Designing an antibody against a HicB-like antitoxin

A methionine on a strand, its flexible, oily side chain within an antibody's reach, marks this site on the target, a bacterial HicB-like antitoxin domain-containing protein. With it come a tyrosine, a proline-glycine loop, one face of a helix and several charged residues.

Target: MVEIQPIRVQVELEEDGRFLASVPDLPGVMAYGSNADEAIRKVKSIALQVLADMIESGDDVPAPLKVLFAA

Starting antibody Fv: VH: QVQLVQSGAEVKKPGSSVKVSCKASGGTFSDYFIHWVRQAPGQGLEWIGRIDPSDGHTNYNQKFKGRATITADKSTSTAYMELSSLRSEDTAVYYCARDYYATGTYPAYWGQGTLVTVSS VL: QIQLTQSPSSLSASVGDRVTITCSASSSVEVLYWYQQKPGKAPKAWIYYTSRLMSGVPSRFSGSGSGTDYTLTISSLQPEDFATYYCQQDKNSTVTFGGGTKVEIK

This is the structural model for those sequences.
Amino acid sequence: MVEIQPIRVQVELEEDGRFLASVPDLPGVMAYGSNADEAIRKVKSIALQVLADMIESGDDVPAPLKVLFAA
Amino acid sequence: QVQLVQSGAEVKKPGSSVKVSCKASGGTFSDYFIHWVRQAPGQGLEWIGRIDPSDGHTNYNQKFKGRATITADKSTSTAYMELSSLRSEDTAVYYCARDYYATGTYPAYWGQGTLVTVSS
Amino acid sequence: QIQLTQSPSSLSASVGDRVTITCSASSSVEVLYWYQQKPGKAPKAWIYYTSRLMSGVPSRFSGSGSGTDYTLTISSLQPEDFATYYCQQDKNSTVTFGGGTKVEIK
Repeated sequence: MVEIQPIRVQVELEEDGRFLASVPDLPGVMAYGSNADEAIRKVKSIALQVLADMIESGDDVPAPLKVLFAA
Repeated sequence: QVQLVQSGAEVKKPGSSVKVSCKASGGTFSDYFIHWVRQAPGQGLEWIGRIDPSDGHTNYNQKFKGRATITADKSTSTAYMELSSLRSEDTAVYYCARDYYATGTYPAYWGQGTLVTVSS
Repeated sequence: QIQLTQSPSSLSASVGDRVTITCSASSSVEVLYWYQQKPGKAPKAWIYYTSRLMSGVPSRFSGSGSGTDYTLTISSLQPEDFATYYCQQDKNSTVTFGGGTKVEIK
């Protein structure tokens, strides 16, 4: 049985002291912050904006989002 | 709606500097990266760098490190790009552009361009 | 930094033709972006995240690809589509553009 996995966030410390958060399931979605928590909050917000645009356009979205709503 | 209005055309001598301004409106200035891109006559697009106006952090194309300085003034919603030690090869239209999703990845809203001519 | 090579550099086509433009990266990238530029004007954002059309872009445009190989396709070329198209990538905190593909009327 394949279980639905959450949308993952990755965080790295960059050479210049900034934290970079990214979302592997949504290539190109990333955000910088002065600390990990800030970067994570920003990237989650951007990811939701991208997912909203994908839904509005009728595009396929990651499985976790598909199970979030029921009609 | 997002608008970026740039300063006017400039004529410069080799060895001098130029500073181009880019005033943004429509949306929250500090939320989105501002990119600078140039285009020499008849040539393609060349990325110079970008700035995160929220904290002033910049990334530069390695080609321009040491010559280009990108800054932002949150109080006037204006970004600046200064290019020093100008050469004739720096003759180009210089564009500012605002990011689409605040990721720093996709300059989507473009200014009208500023022609900088470097001639002796 | 990652180099983007567009092909062809220019092409001539008739209204109604199917046009395909390719963009090849020197190493793998995750997403690709496209711009349309007309003479004397700033570039316009056209396709983002490889295949997603910007608002107002006609549905005859499509984008696809992965890894190093990406395409922009116009299914039935219209008079307003004659322009130069640029691809762009953003991996490793560095933005680079392809050299452009000029689409001209035959």

Numbering runs sequentially along each chain, not by an antibody scheme. All structures and binding outcomes here are computed, and none is measured. Each step makes one change to the incumbent, the best design so far, and the change is carried forward only if it improves the prediction.

Step 1. Once light-chain V31W is made, the binder is predicted to grip far more loosely than the starting design. This CDR-L1 valine rests against target P27, whereas the tryptophan variant cannot be placed reliably on the target. The double ring is probably too large for the space beside that loop.

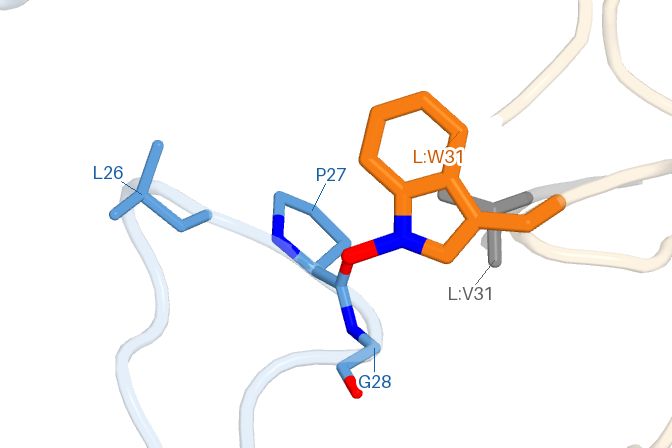
Light-chain V31W beside target L26, P27 and G28, with the old side chain gray, the new one orange and target residues blue. Throughout, dashed lines are the polar contacts of just the one model drawn; a bond that most other predictions lack is treated as absent in the text.

Step 2. Heavy-chain H57W is a predicted gain for binding. The CDR-H2 histidine lies against target D16 and R18 and hydrogen-bonds to both. Tryptophan still touches both but bonds only to D16. Its broader ring plausibly covers the arginine well enough to outweigh the lost bond. This variant becomes the incumbent.

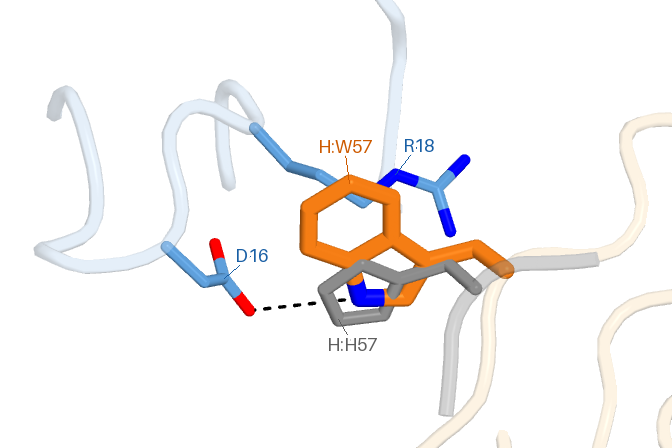
Heavy-chain H57W with target D16 and R18.

Step 3. The heavy-chain Y101E variant is computed to perform far worse than the incumbent. This CDR-H3 tyrosine lies along Q49, V50 and D53 of the target helix and hydrogen-bonds to D53. Glutamate yields no dependable complex, probably because it removes the ring and brings a negative charge toward an aspartate.

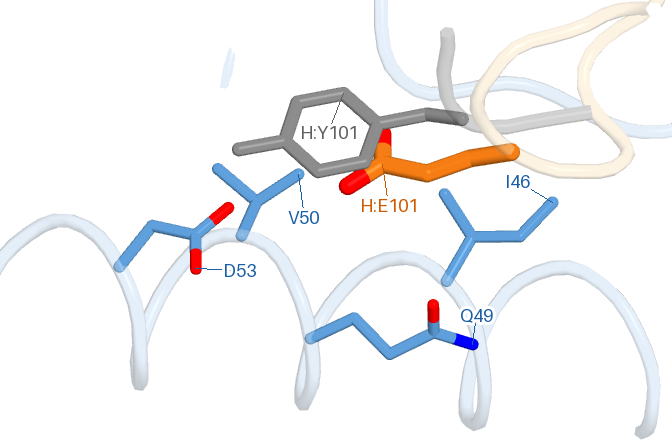
Heavy-chain Y101E near target I46, Q49, V50 and D53.

Step 4. Following heavy-chain Y101F, the binder is expected to bind much less tightly. Phenylalanine keeps the ring and lacks only the hydroxyl, yet no convincing bound arrangement emerges. The tyrosine's hydrogen bond to target D53 therefore appears important: neither phenylalanine nor a charged glutamate can donate it.

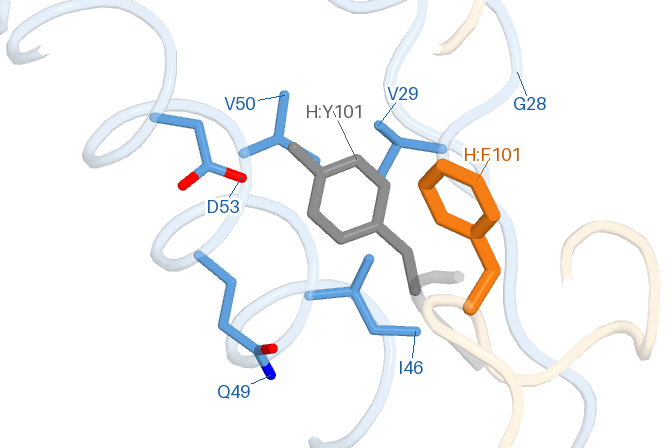
Heavy-chain Y101F among target G28, V29, I46, Q49, V50 and D53.

Step 5. With heavy-chain A102I in place, the modelled grip is far looser. The CDR-H3 alanine only grazes target M30 and I46, while isoleucine presses on K42 and I46. Heavy-chain D52 gains a salt bridge to target K42 and heavy-chain Y101 reaches I46, but heavy-chain W57 loses its packing against target D16. The added bulk may shift the whole antibody, so new contacts need not mean a better fit.

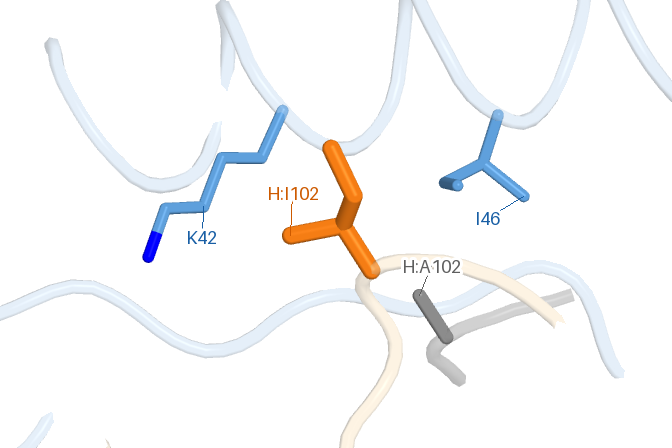
Heavy-chain A102I with target K42 and I46.

Step 6. Heavy-chain W57V is a large predicted loss for binding. Tryptophan covers target D16 and R18 and hydrogen-bonds to D16; with valine, the binder's placement becomes uncertain. A short, branched side chain presumably cannot span that surface, and it offers no hydrogen bond.

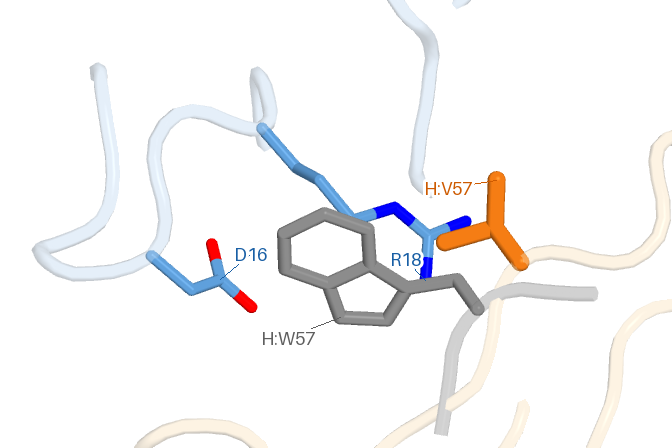
Heavy-chain W57V beside target D16 and R18.

Step 7. Against the target, the heavy-chain T103S variant is predicted to outperform the incumbent. The CDR-H3 threonine leans on target I46, whereas serine settles against target M30 and hydrogen-bonds to its backbone. Shedding a methyl group may let the hydroxyl approach the strand. T103S joins H57W in the incumbent.

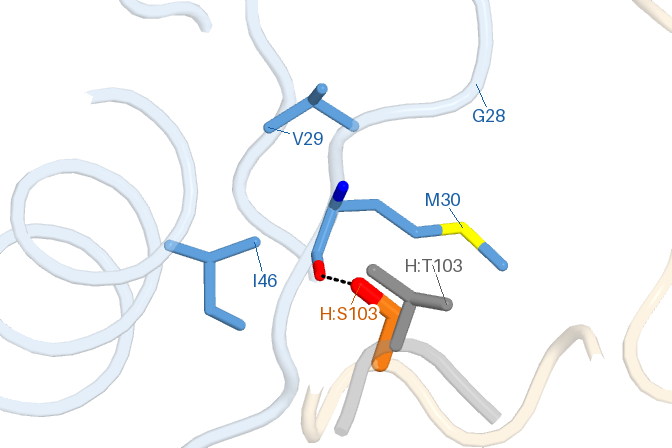
Heavy-chain T103S near target G28, V29, M30 and I46.

Step 8. After heavy-chain S103D, the binder is expected to bind less tightly. Serine's bond to the target M30 backbone disappears, and aspartate merely brushes M30, Y32 and I46. A carboxylate is costly to strip of water, and these largely nonpolar neighbours probably offer little in return.

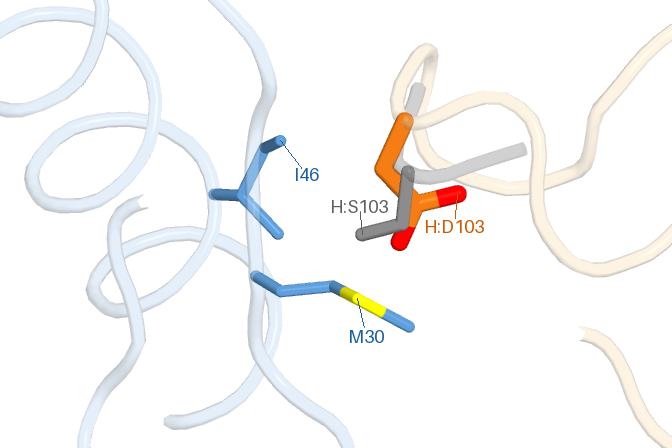
Heavy-chain S103D with target M30 and I46.

Step 9. Once heavy-chain A102M is made, the predicted grip loosens. Methionine packs against target I46, which alanine hardly reaches. However, heavy-chain S103 loses its bond to target M30, and heavy-chain D52 comes close to the similarly charged target E38. As with isoleucine, a larger residue here seems to disturb contacts elsewhere.

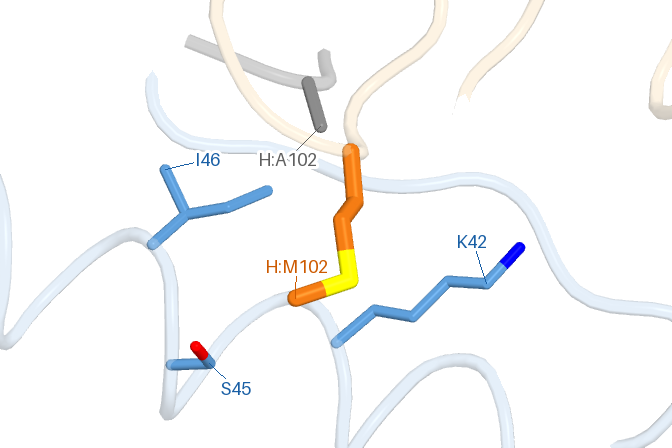
Heavy-chain A102M beside target K42, S45 and I46.

Step 10. Light-chain R52A is a large loss for computed binding. This CDR-L2 arginine lies against target M54, hydrogen-bonds to S57 and the D53 backbone, and forms a salt bridge with D59. Alanine makes no lasting contact, and the bond from heavy-chain S103 to target M30 also goes. Reach, positive charge or both appear to matter.

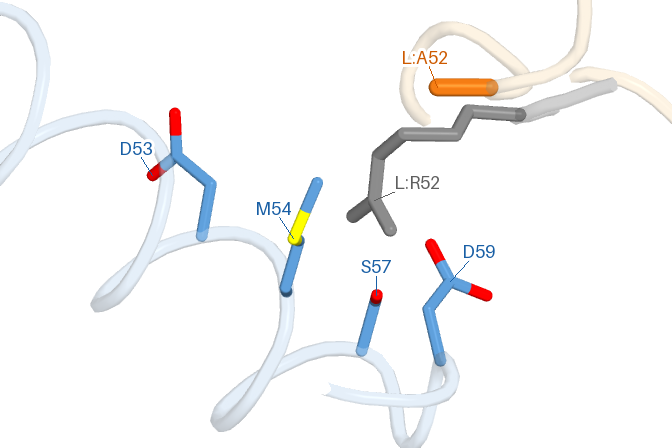
Light-chain R52A with target D53, M54, S57 and D59.

Step 11. The heavy-chain W57N variant is predicted to fare far worse than the incumbent. Tryptophan's packing against target D16 and R18 gives way to a complex with no well-defined geometry. Asparagine can form hydrogen bonds, so polarity alone seems a poor substitute for a broad ring.

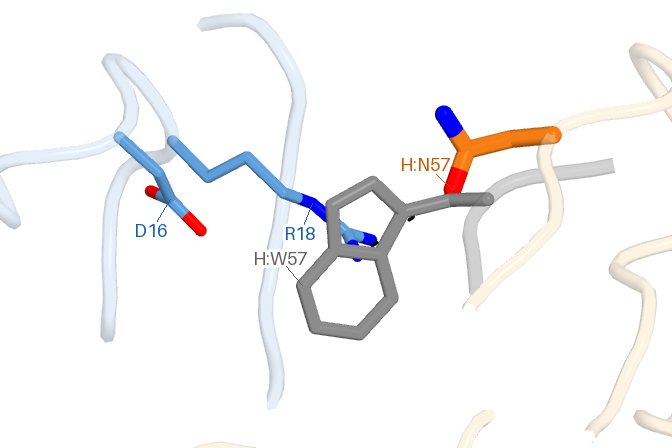
Heavy-chain W57N near target D16 and R18.

Step 12. Following light-chain V31I, the binder is expected to hold the target much less tightly. Isoleucine touches target P27 and G28 just as valine does, so the local contacts do not explain the size of the drop. Heavy-chain S103 does lose its bond to target M30, hinting that even one extra carbon alters how the antibody sits.

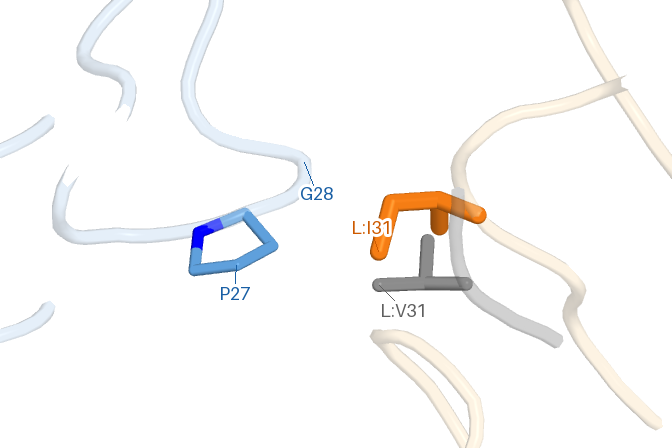
Light-chain V31I beside target P27 and G28.

Step 13. With heavy-chain W57T made, the modelled grip is far weaker. Where tryptophan lies over target D16 and R18, threonine leaves no trustworthy bound structure. Valine, asparagine and threonine differ in polarity but fare alike, which points to their missing aromatic surface.

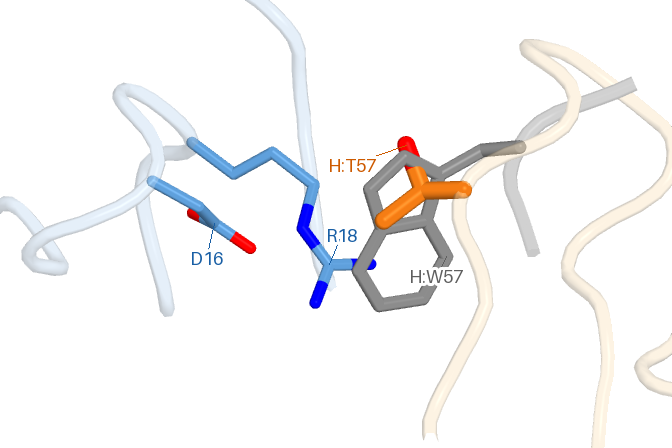
Heavy-chain W57T with target D16 and R18.

Step 14. Light-chain Y49S is a large predicted loss. The CDR-L2 tyrosine covers target G28, V29 and V50. Serine trades that packing for a hydrogen bond to the target P27 backbone, while heavy-chain S103 loses its bond to M30. One new polar contact apparently cannot replace a ring bridging loop and helix.

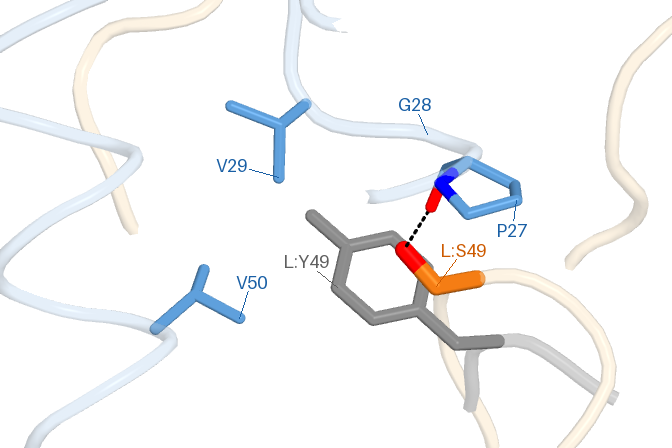
Light-chain Y49S among target P27, G28, V29 and V50.

Step 15. Against the target, the light-chain D90Y variant is computed to perform better than the incumbent. The CDR-L3 aspartate scarcely meets target M30; tyrosine packs against it and hydrogen-bonds to target Y32, which loses its bond to light-chain S93. An aromatic ring probably suits the methionine better than a charge does. The incumbent now carries D90Y as well.

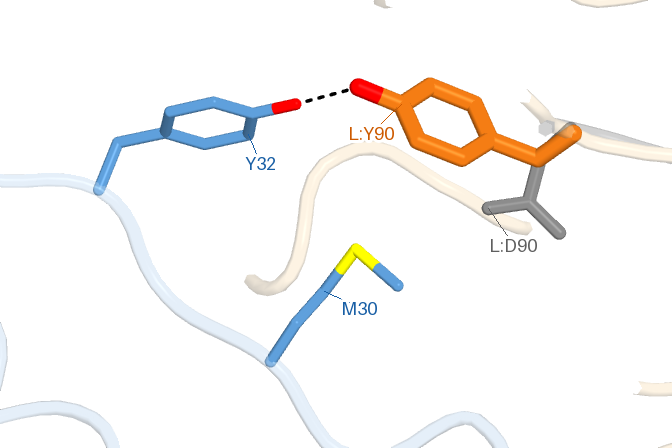
Light-chain D90Y with target M30 and Y32.

Step 16. After light-chain Y49L, the binder is predicted to bind less tightly. Leucine keeps tyrosine's contacts with target G28 and V50 but misses V29, and light-chain E30 no longer rests on target P27. Hydrophobic bulk seems to do part of the ring's job, though not all of it.

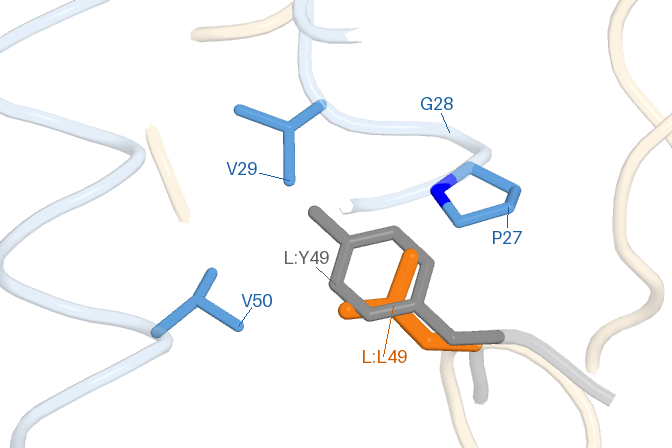
Light-chain Y49L near target P27, G28, V29 and V50.

Step 17. Once light-chain R52K is made, the binder is expected to grip about as tightly as the incumbent. Lysine retains the packing against target M54 and the salt bridge to D59, without the hydrogen bonds to D53 and S57. Set beside the alanine result, this suggests that a long, positive side chain matters more than those bonds. Arginine stays.

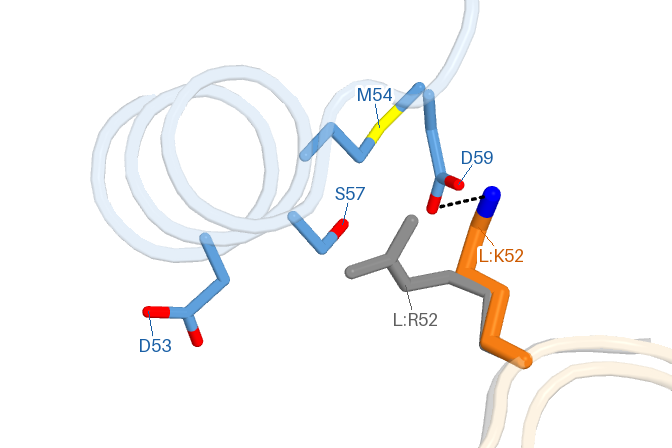
Light-chain R52K beside target D53, M54, S57 and D59.

Step 18. Heavy-chain R50A is a loss for predicted binding. This CDR-H2 arginine, hydrogen-bonded to target Y32 in the starting design, only skims it in the incumbent. Alanine has no stable contact, and heavy-chain W57 loses the packing it now has against Y32. The arginine may help indirectly, by positioning the tryptophan.

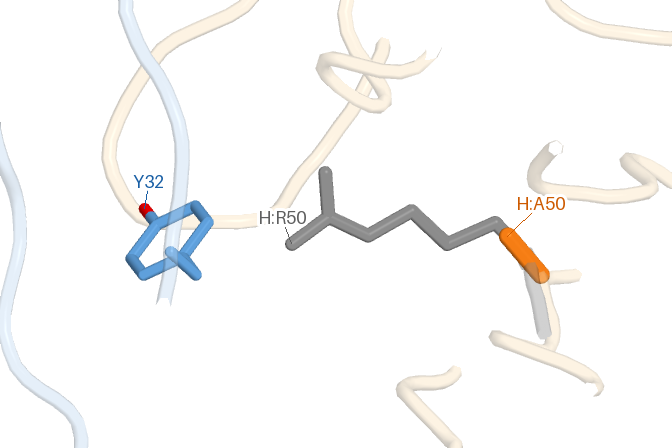
Heavy-chain R50A with target Y32.

The best design overall carries heavy-chain H57W+T103S and light-chain D90Y. It is predicted to bind far better than the starting antibody, and its interface is modelled with confidence.

Final design: VH: QVQLVQSGAEVKKPGSSVKVSCKASGGTFSDYFIHWVRQAPGQGLEWIGRIDPSDGWTNYNQKFKGRATITADKSTSTAYMELSSLRSEDTAVYYCARDYYASGTYPAYWGQGTLVTVSS VL: QIQLTQSPSSLSASVGDRVTITCSASSSVEVLYWYQQKPGKAPKAWIYYTSRLMSGVPSRFSGSGSGTDYTLTISSLQPEDFATYYCQQYKNSTVTFGGGTKVEIK

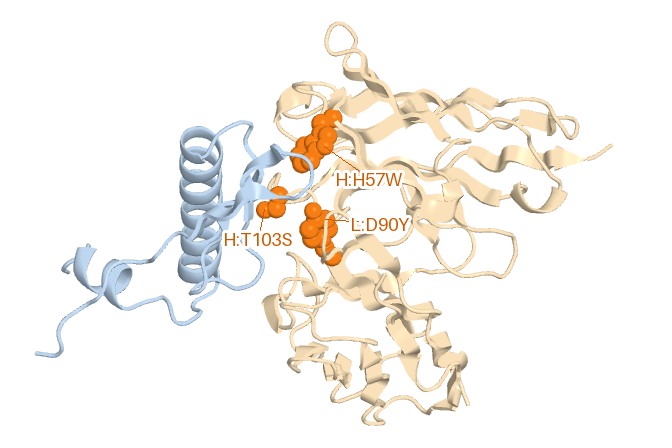
The whole final complex, with the target pale blue, the binder pale orange and the side chains that differ from the start as orange spheres.

Around target M30, the predictions favor uncharged partners: a small serine at heavy-chain 103 to bond with its backbone, and a tyrosine at light-chain 90 to pack against it and reach target Y32. Heavy-chain T105 also touches the methionine, though no step tests it. Over target R18 and Y32, they favor a broad aromatic ring at heavy-chain 57, with heavy-chain R50 retained. Along the target helix and nearby loops, they favor tyrosine at heavy-chain 101 for D53, tyrosine at light-chain 49 for G28, V29 and V50, and arginine or lysine at light-chain 52 for M54 and D59.

The same predictions argue against enlarging light-chain V31 or heavy-chain A102, placing acids at heavy-chain 101 or 103, dropping the hydroxyl of heavy-chain Y101, or exchanging the interface rings for smaller side chains.